# A nanobody against an AsnC-family regulator, swap by swap

A phenylalanine projects from a helix of our target, an AsnC-family transcriptional regulator from Pseudomonadota, and several nonpolar side chains of a nanobody gather around it.

The target sequence: MTFIVMVELERERIDQLDAFRRIVRKEVQVQQCYYVTGEADFTLICTARNMADFEALTQRLFFENANVRRFRTSVVMDRAKVGLSVSTEEE

The starting nanobody: QVQLVESGGGLVQAGDSLRLSCAASGRLSGVTVMGWFRQAPGKERERVASIRLSDDSTDYADSVKGRFTISRDNAKRTLYLQMNTLKPEDTAVYYCAALKPIENIYWGQGTQVTVSS

The predicted pose of the binder on its target:
């Protein structure tokens, strides 16, 4: 199962952003982590075997991390297209 | 939405006990973990204790192990924190929190605990 998670932190100093990145980098179920503009600070792409496995992940990443103010989860129903490449040439 | 209201804070002396309560209301379906956090003046918020609602398994910060006990009364929709052998270092605003993994973390407004030496 794939999940998109938008995360908002309480404190956004550079050391606290780096602390969040370190936690996420150690977590094998977080496949991607983006520092983003807008209301959220980070957007994560997470994978889990099932819903119970995802629940355990949210406890480790968000509930046990006291700097997480809010998060919002979208369950991915279909991975219609996945990629990150940017073209550097005209066709 | 989930609404959480803490109570039971106050001014006590070192060595005293207090019991905090957190009344939960709203849509509680999907809450999997509840817990207590605290924030001392000039410090970052830290986790104190948590309880998993499926099996009542608990976890504690090292600084409070053996002194604090988290519990709940499902019928009253209430979470408790029994705080024994209080120290001045326990002085903080204490927050109740609830995790809905698909939705969000919900926070209460906090209750002040002050431990004088």
């Amino acid at each position: 199962m794939t999940f998109i998670v938008m995360v908002e932190l309480e404190r956004e100093r550079i050391d606290q952003l780096d602390a969040f990145r370190r936690i996420v980098r150690k977590e094998v179920q977080v496949q991607q982590c983006y520092y983003v503009t807008g209301e959220a600070d980070f957007t994560l792409i997470c994978t889990a075997r099932n819903m119970a496995d995802f629940e355990a992940l949210t406890q480790r990443l968000f509930f046990e991390n006291a700097n997480v103010r809010r998060f919002r989860t979208s369950v991915v129903m279909d991975r219609a297209k996945v990629g990150l490449s940017v073209s550097t040439e005209e066709e | 939405q989930v609404q959480l209201v803490e109570s039971g804070g106050g001014l006590v002396q070192a060595g005293d006990s207090l019991r905090l309560s957190c009344a939960a209301s709203g849509r509680l379906s999907g809450v999997t973990v509840m817990g207590w956090f605290r924030q001392a003046p000039g410090k970052e918020r830290e986790r104190v204790a948590s309880i998993r609602l499926s099996d009542d398994s608990t976890d504690y910060a090292d600084s409070v192990k053996g002194r604090f006990t988290i519990s709940r009364d499902n019928a009253k929709r209430t979470l408790y924190l029994q705080m024994n052998t209080l120290k001045p270092e326990d002085t903080a605003v204490y927050y109740c929190a609830a995790l809905k993994p698909i939705e969000n973390i919900y926070w209460g407004q906090g209750t002040q605990v002050t431990v004088s030496s």

That phenylalanine is F63, numbering sequentially along each chain and using no antibody scheme. Every complex here is a model, and every outcome a prediction drawn from it, with nothing measured.

The binder's V33, F37, A97, L99 and I105 surround target F63. Its CDR3 loop also reaches the target's helical M51 and F54 and hydrogen-bonds to the strand carrying F71. We compare each variant with the incumbent, the best design so far, and keep its swaps only if it does better.

## A97E

Consider A97E. Does it raise, lower, or preserve predicted binding?

Prediction: Lowers it. The binder's A97, in CDR3, rests against target F63, and with glutamate there the model finds no reliable pose. A larger, charged group probably suits that aromatic ring poorly.

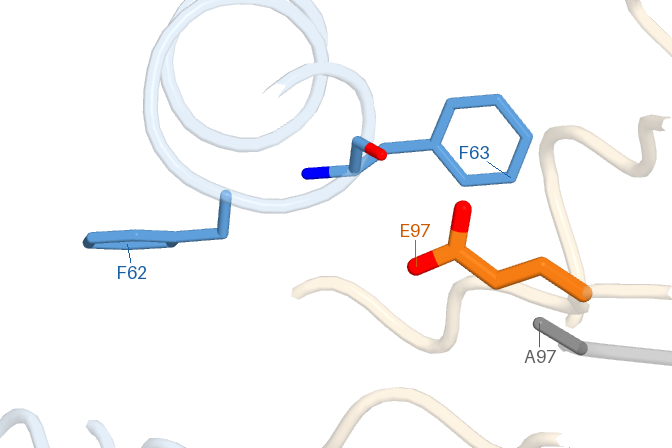
A97E beside target F62 and F63, with the old side chain gray, the new one orange and target residues blue. In every panel, a dashed line is a polar contact in that particular model; the discussion ignores those that don't recur across predictions.

## L99W+P101L

Is L99W+P101L predicted to bind the target more strongly?

Prediction: No, it appears to bind more weakly. Binder L99 lies against target Q59, F63 and F71, while binder P101 meets target E55 and T58 and bonds through its backbone to T73. The variant has no convincing placement. Tryptophan may crowd the site, or losing proline may loosen CDR3; we cannot separate the two.

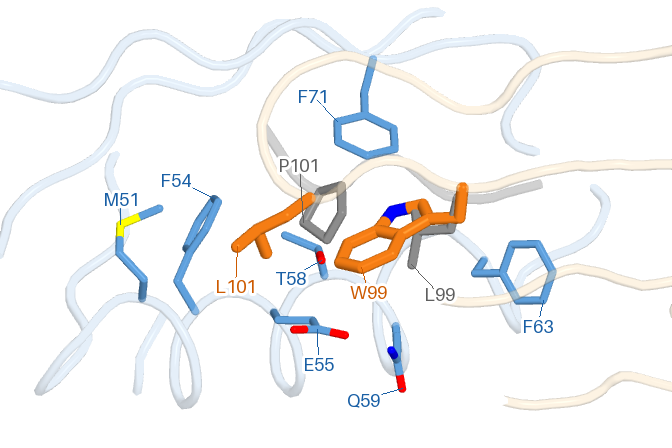
L99W+P101L with target E55, T58, Q59, F63 and F71.

## N104D

Is N104D expected to be a stronger binder than the incumbent?

Prediction: No, equivalent. Like asparagine, aspartate at this CDR3 position leans on target R70 and hydrogen-bonds to the F71 backbone. Elsewhere, binder E44 loses its salt bridge to target R13, and binder P101 its bond to target T73. A negative charge beside arginine brings no net gain.

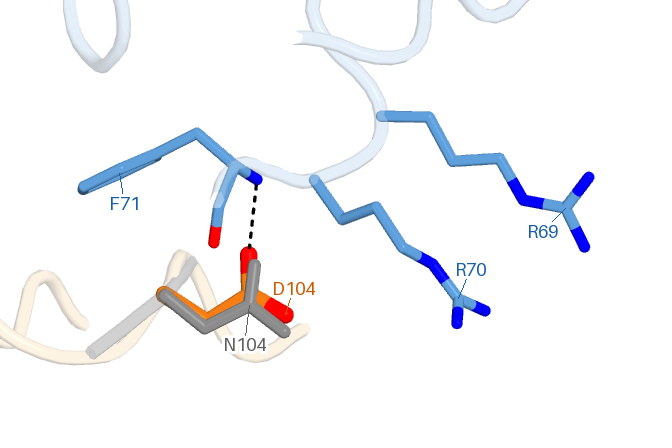
N104D beside target R69, R70 and F71.

## G35T+R52Y

Take G35T+R52Y. Does predicted binding rise, fall, or hold?

Prediction: It falls. G35 in CDR1 only grazes target F63, and R52 in CDR2 hydrogen-bonds to target Q59. With both replaced, no dependable pose emerges. Threonine may need room that glycine did not, but the tyrosine could equally be responsible.

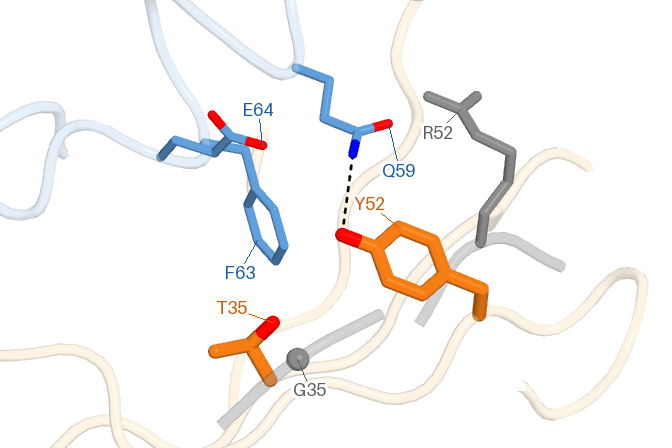
G35T+R52Y with target Q59, F63 and E64.

## I102Y

Is I102Y predicted to bind more strongly?

Prediction: No, it appears comparable. Isoleucine at this CDR3 position contacts target M51 and F54. Tyrosine keeps both, reaches target E55, and hydrogen-bonds to E55 and the M51 backbone. Why no gain? Perhaps the new bonds merely repay the cost of taking polar groups out of water.

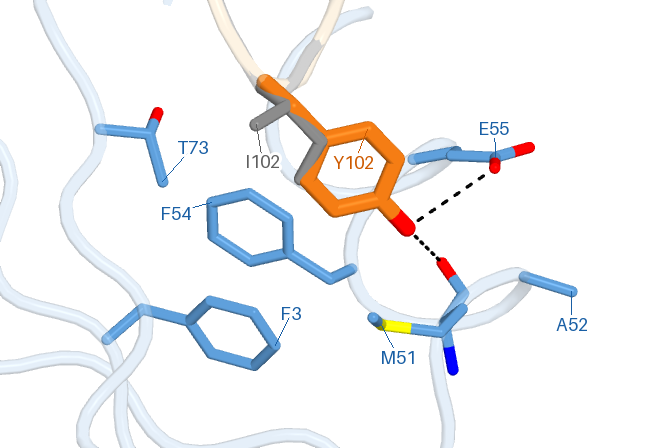
I102Y among target M51, F54 and E55.

## G35D+I105G

Is G35D+I105G a stronger binder than the incumbent in the model?

Prediction: No, weaker. I105 in CDR3 nestles among target F62, F63, V68 and F71. Glycine removes that nonpolar side chain, while aspartate at binder position 35 puts a charge near target F63. Either could explain why the variant cannot be placed with confidence.

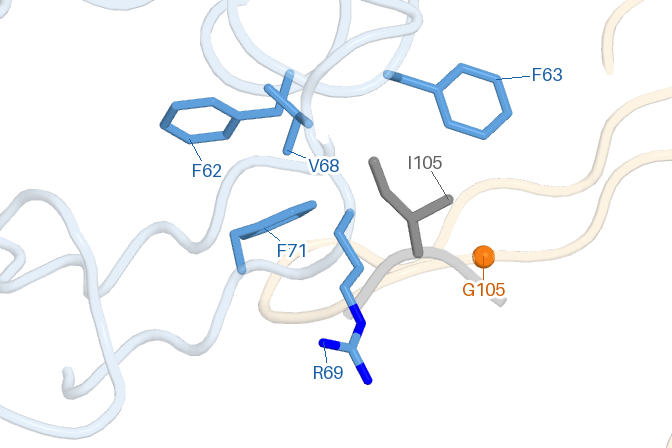
I105G with target F62, F63, V68 and F71.

## V33G+I105H

Consider V33G+I105H. Does it raise, lower, or preserve modelled binding?

Prediction: Lowers it. V33 in CDR1 covers target Q59 and F63, which glycine has no side chain to do, and histidine brings a polar ring to the greasy patch that held binder I105. The pose is uncertain, so poorer nonpolar packing is only our inference.

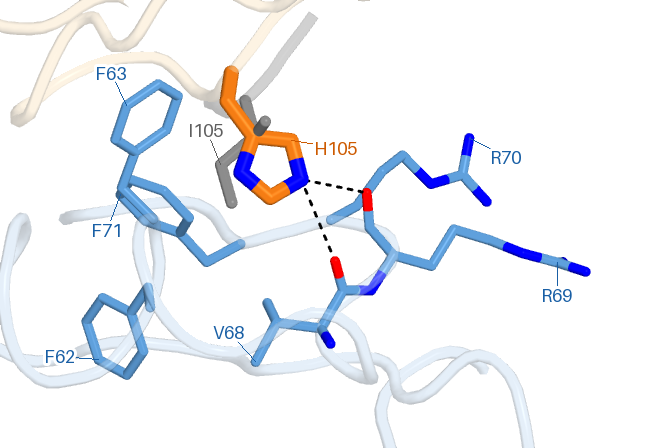
I105H with target F62, F63, V68 and F71.

## N104S

Is N104S predicted to bind the target more strongly?

Prediction: Yes, it appears to. Serine keeps the hydrogen bond to the target's F71 backbone but gives up contact with R70. Binder W107 gains a bond to the backbone of target V68, although binder R45, R47 and I105 lose their packing against target E10, E64 and F62, respectively. A shorter side chain may let this stretch settle better along the target's strand. N104S becomes the incumbent.

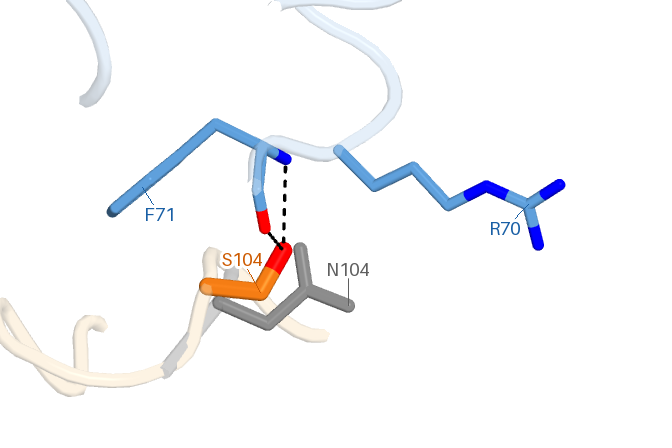
N104S beside target R70 and F71.

## R52Q

Is R52Q expected to be a stronger binder than the incumbent?

Prediction: Yes, stronger. In the incumbent, binder R52 no longer holds a consistent contact, and glutamine restores a hydrogen bond to target Q59. Amides both donate and accept, which may make these two good partners. CDR3 adjusts as well: the P101 backbone bond moves from target T73 to T58, the I102 backbone takes over T73, and I105 regains target F62. We carry R52Q forward with N104S.

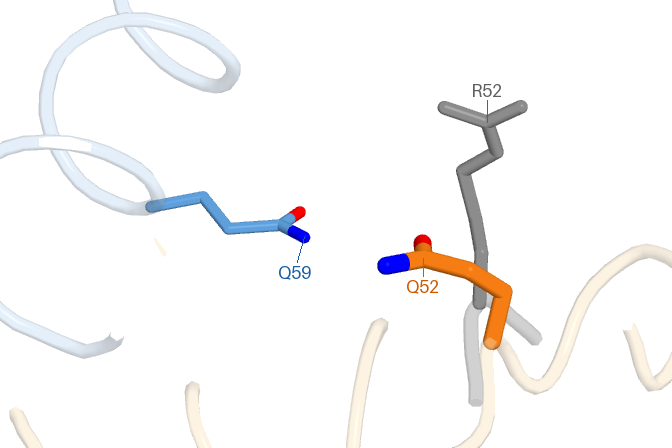
R52Q beside target Q59.

## A97E+S104G

Take A97E+S104G. Does predicted binding rise, fall, or hold?

Prediction: It falls steeply. Binder E97 now lies against target F63, binder I105 loses that ring, and glycine forfeits serine's bond to the target's F71 backbone. New contacts, including binder S50 with F63, do not compensate. Both a poorly solvated charge and the missing hydroxyl may contribute, and A97E was already unfavorable alone.

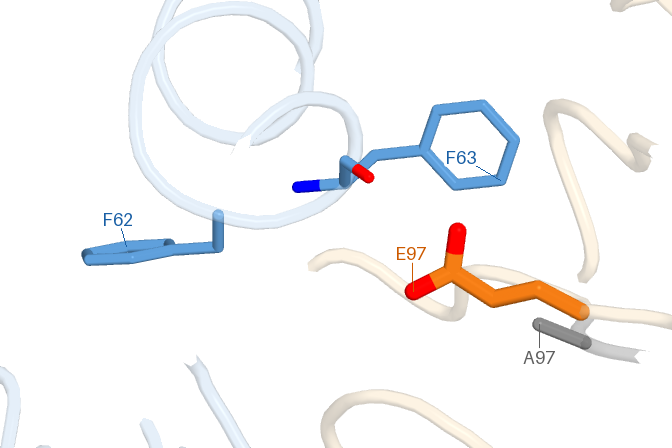
A97E beside target F62 and F63.

## S50G+A98V

Is S50G+A98V predicted to bind more strongly?

Prediction: No, it appears comparable. S50 in CDR2 and A98 in CDR3 each just brush target F63. Glycine loses that faint contact, and valine makes no more of it than alanine did. Both positions seem peripheral.

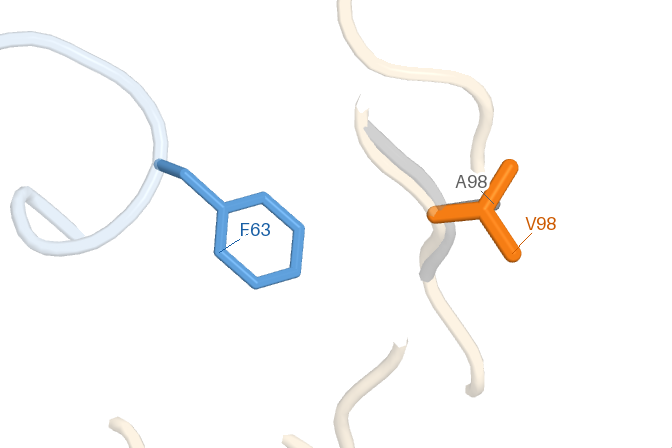
A98V near target F63.

## S50T+S104Q

Is S50T+S104Q a stronger binder than the incumbent in the model?

Prediction: No, weaker. Threonine skims target F63 much as serine did. Glutamine only grazes target R70 and F71, without the backbone bond, and binder I105 slips off target V68. The contacts point toward position 104, where glutamine may be too long, though that swap is not isolated.

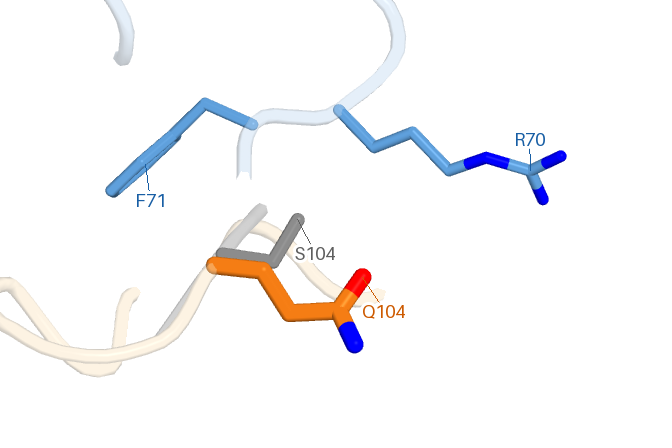
S104Q beside target R70 and F71.

## S104K

Consider S104K. Does it raise, lower, or preserve predicted binding?

Prediction: Lowers it greatly. The serine that bonds to the target's F71 backbone is gone, and no trustworthy pose remains. Lysine is probably too long to make that bond, and its positive charge would sit near target R70.

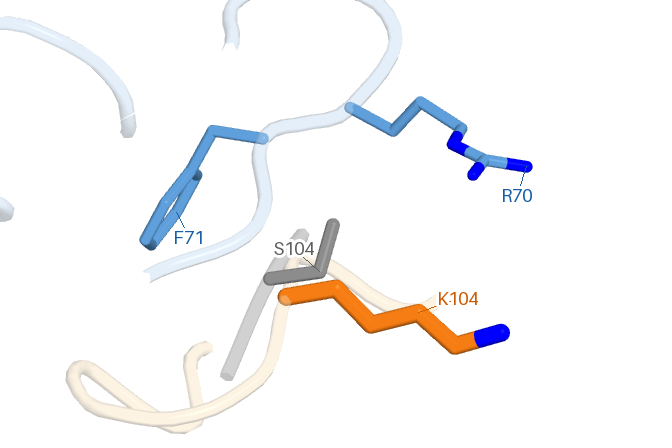
S104K beside target R70 and F71.

## S54K+I102L

Is S54K+I102L predicted to bind the target more strongly?

Prediction: Yes, it appears to bind more strongly. The incumbent's I102 touches target M51 and E55, whereas leucine touches M51 and F54, a more nonpolar pairing. The backbone bond to target T73 returns from binder position 102 to P101, and binder I105 loses target F62 and V68. Position 54 in CDR2 makes no lasting contact as serine or lysine. Leucine's fit is thus a plausible explanation, but the swaps come together, and both enter the incumbent.

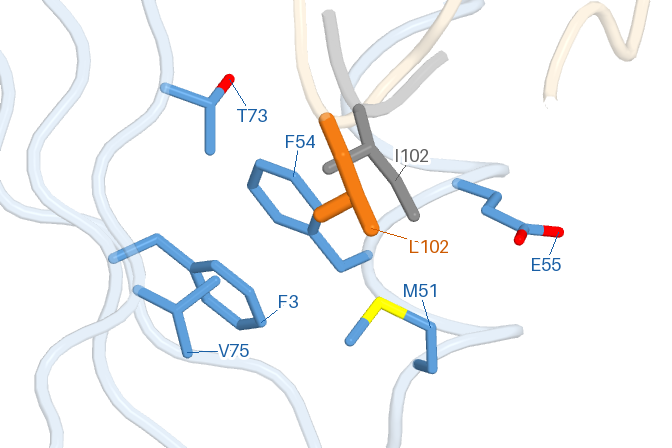
I102L among target M51, F54, E55 and T73.

## E103R+S104G

Is E103R+S104G expected to be a stronger binder than the incumbent?

Prediction: No, weaker. Binder position 103 makes only glancing contact with target F71 and R72 before and after. Glycine drops the bond to the F71 backbone, and binder W107 loses its bond to target V68. Those losses may be the cause, though an arginine near target R72 could also cost something.

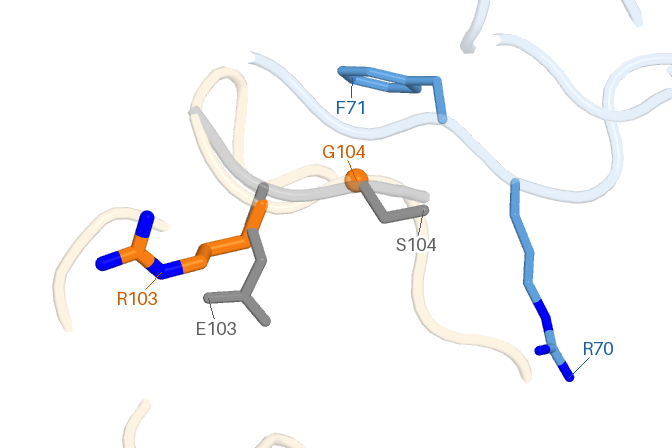
E103R+S104G with target R70 and F71.

## G35S+I105L

Take G35S+I105L. Does modelled binding rise, fall, or hold?

Prediction: It falls sharply. Serine presses on target F63, and leucine keeps target F63 and F71 while adding V68, so the local contacts do not explain the drop. However, the binder's framework residues R45 and W107 lose their bonds to the backbones of target A66 and V68, respectively. One or both swaps may push the framework out of position.

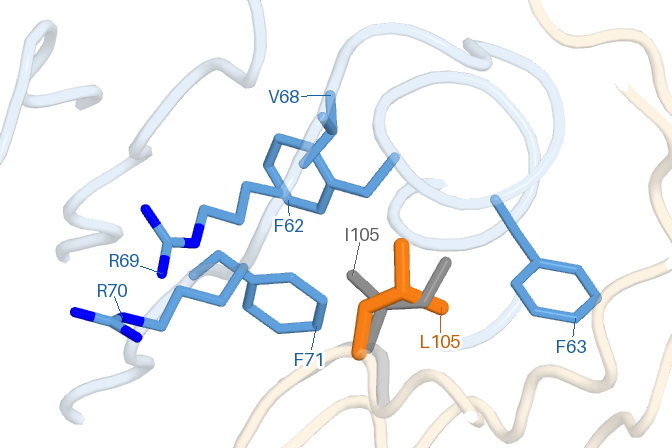
I105L among target F62, F63, V68 and F71.

## S104F

Is S104F predicted to bind more strongly?

Prediction: No, it appears to bind far more weakly. Phenylalanine has no group to replace serine's bond to the target's F71 backbone, and the model cannot settle on a complex. The bulky ring probably fits badly so close to the strand.

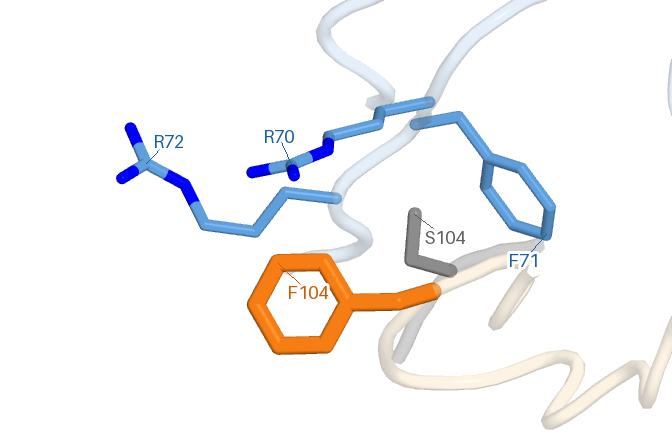
S104F beside target R70, F71 and R72.

## S57A

Is S57A a stronger binder than the incumbent in the model?

Prediction: No, equivalent. Neither serine nor alanine at this CDR2 position keeps contact with the target, so the hydroxyl presumably matters little. The incumbent stands.

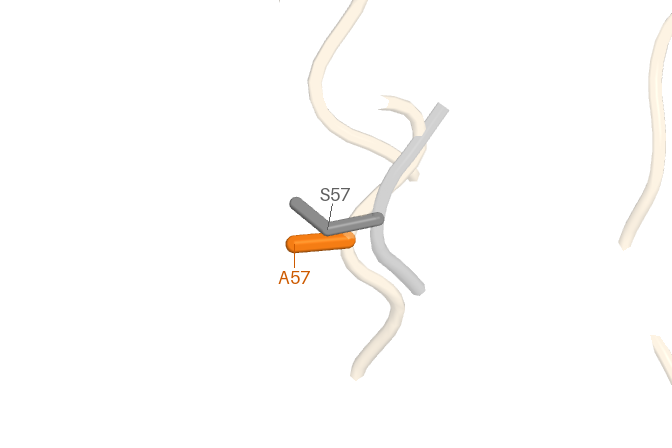
S57A, with no target residue close enough to draw.

## N104S+R52Q+S54K+I102L

The best design overall carries these four swaps. Its modelled interface is confident, and it is predicted to bind far better than the start.

Its sequence: QVQLVESGGGLVQAGDSLRLSCAASGRLSGVTVMGWFRQAPGKERERVASIQLKDDSTDYADSVKGRFTISRDNAKRTLYLQMNTLKPEDTAVYYCAALKPLESIYWGQGTQVTVSS

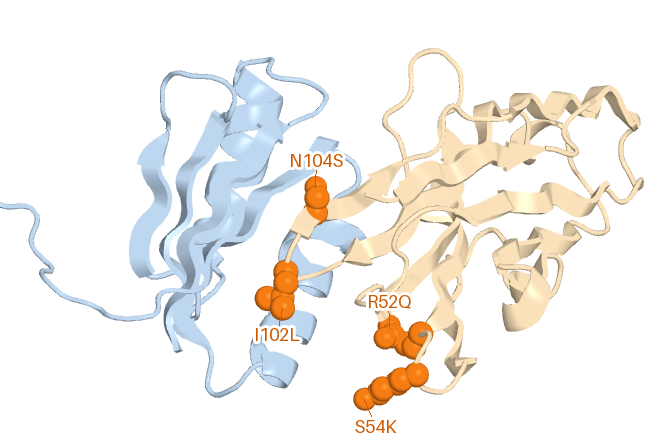
The final complex, target pale blue and binder pale orange, with side chains that differ from the start as orange spheres.

So what does this target want? The predictions favor a nonpolar cradle for target F63, made by binder V33, F37, L99 and I105, with the last two also meeting target F71. They favor keeping binder A97 and G35 small, although the evidence for G35, V33, L99, P101 and I105 comes only from paired swaps. Along the target helix, the preferred binder has P101 against E55 and T58, and L102, introduced together with K54, against M51 and F54.

Around this core, the predictions favor well-placed hydrogen bonds: binder Q52 to target Q59, binder W107 to the backbones of target V68 and R69, and binder R45 to the backbone of target A66. The clearest preference is at binder position 104, for a small polar side chain that bonds to the target's F71 backbone, with serine the best of those tried.

They argue against charge beside target F63, against stripping or reshaping its cradle, and against a long, bulky or absent side chain at binder position 104.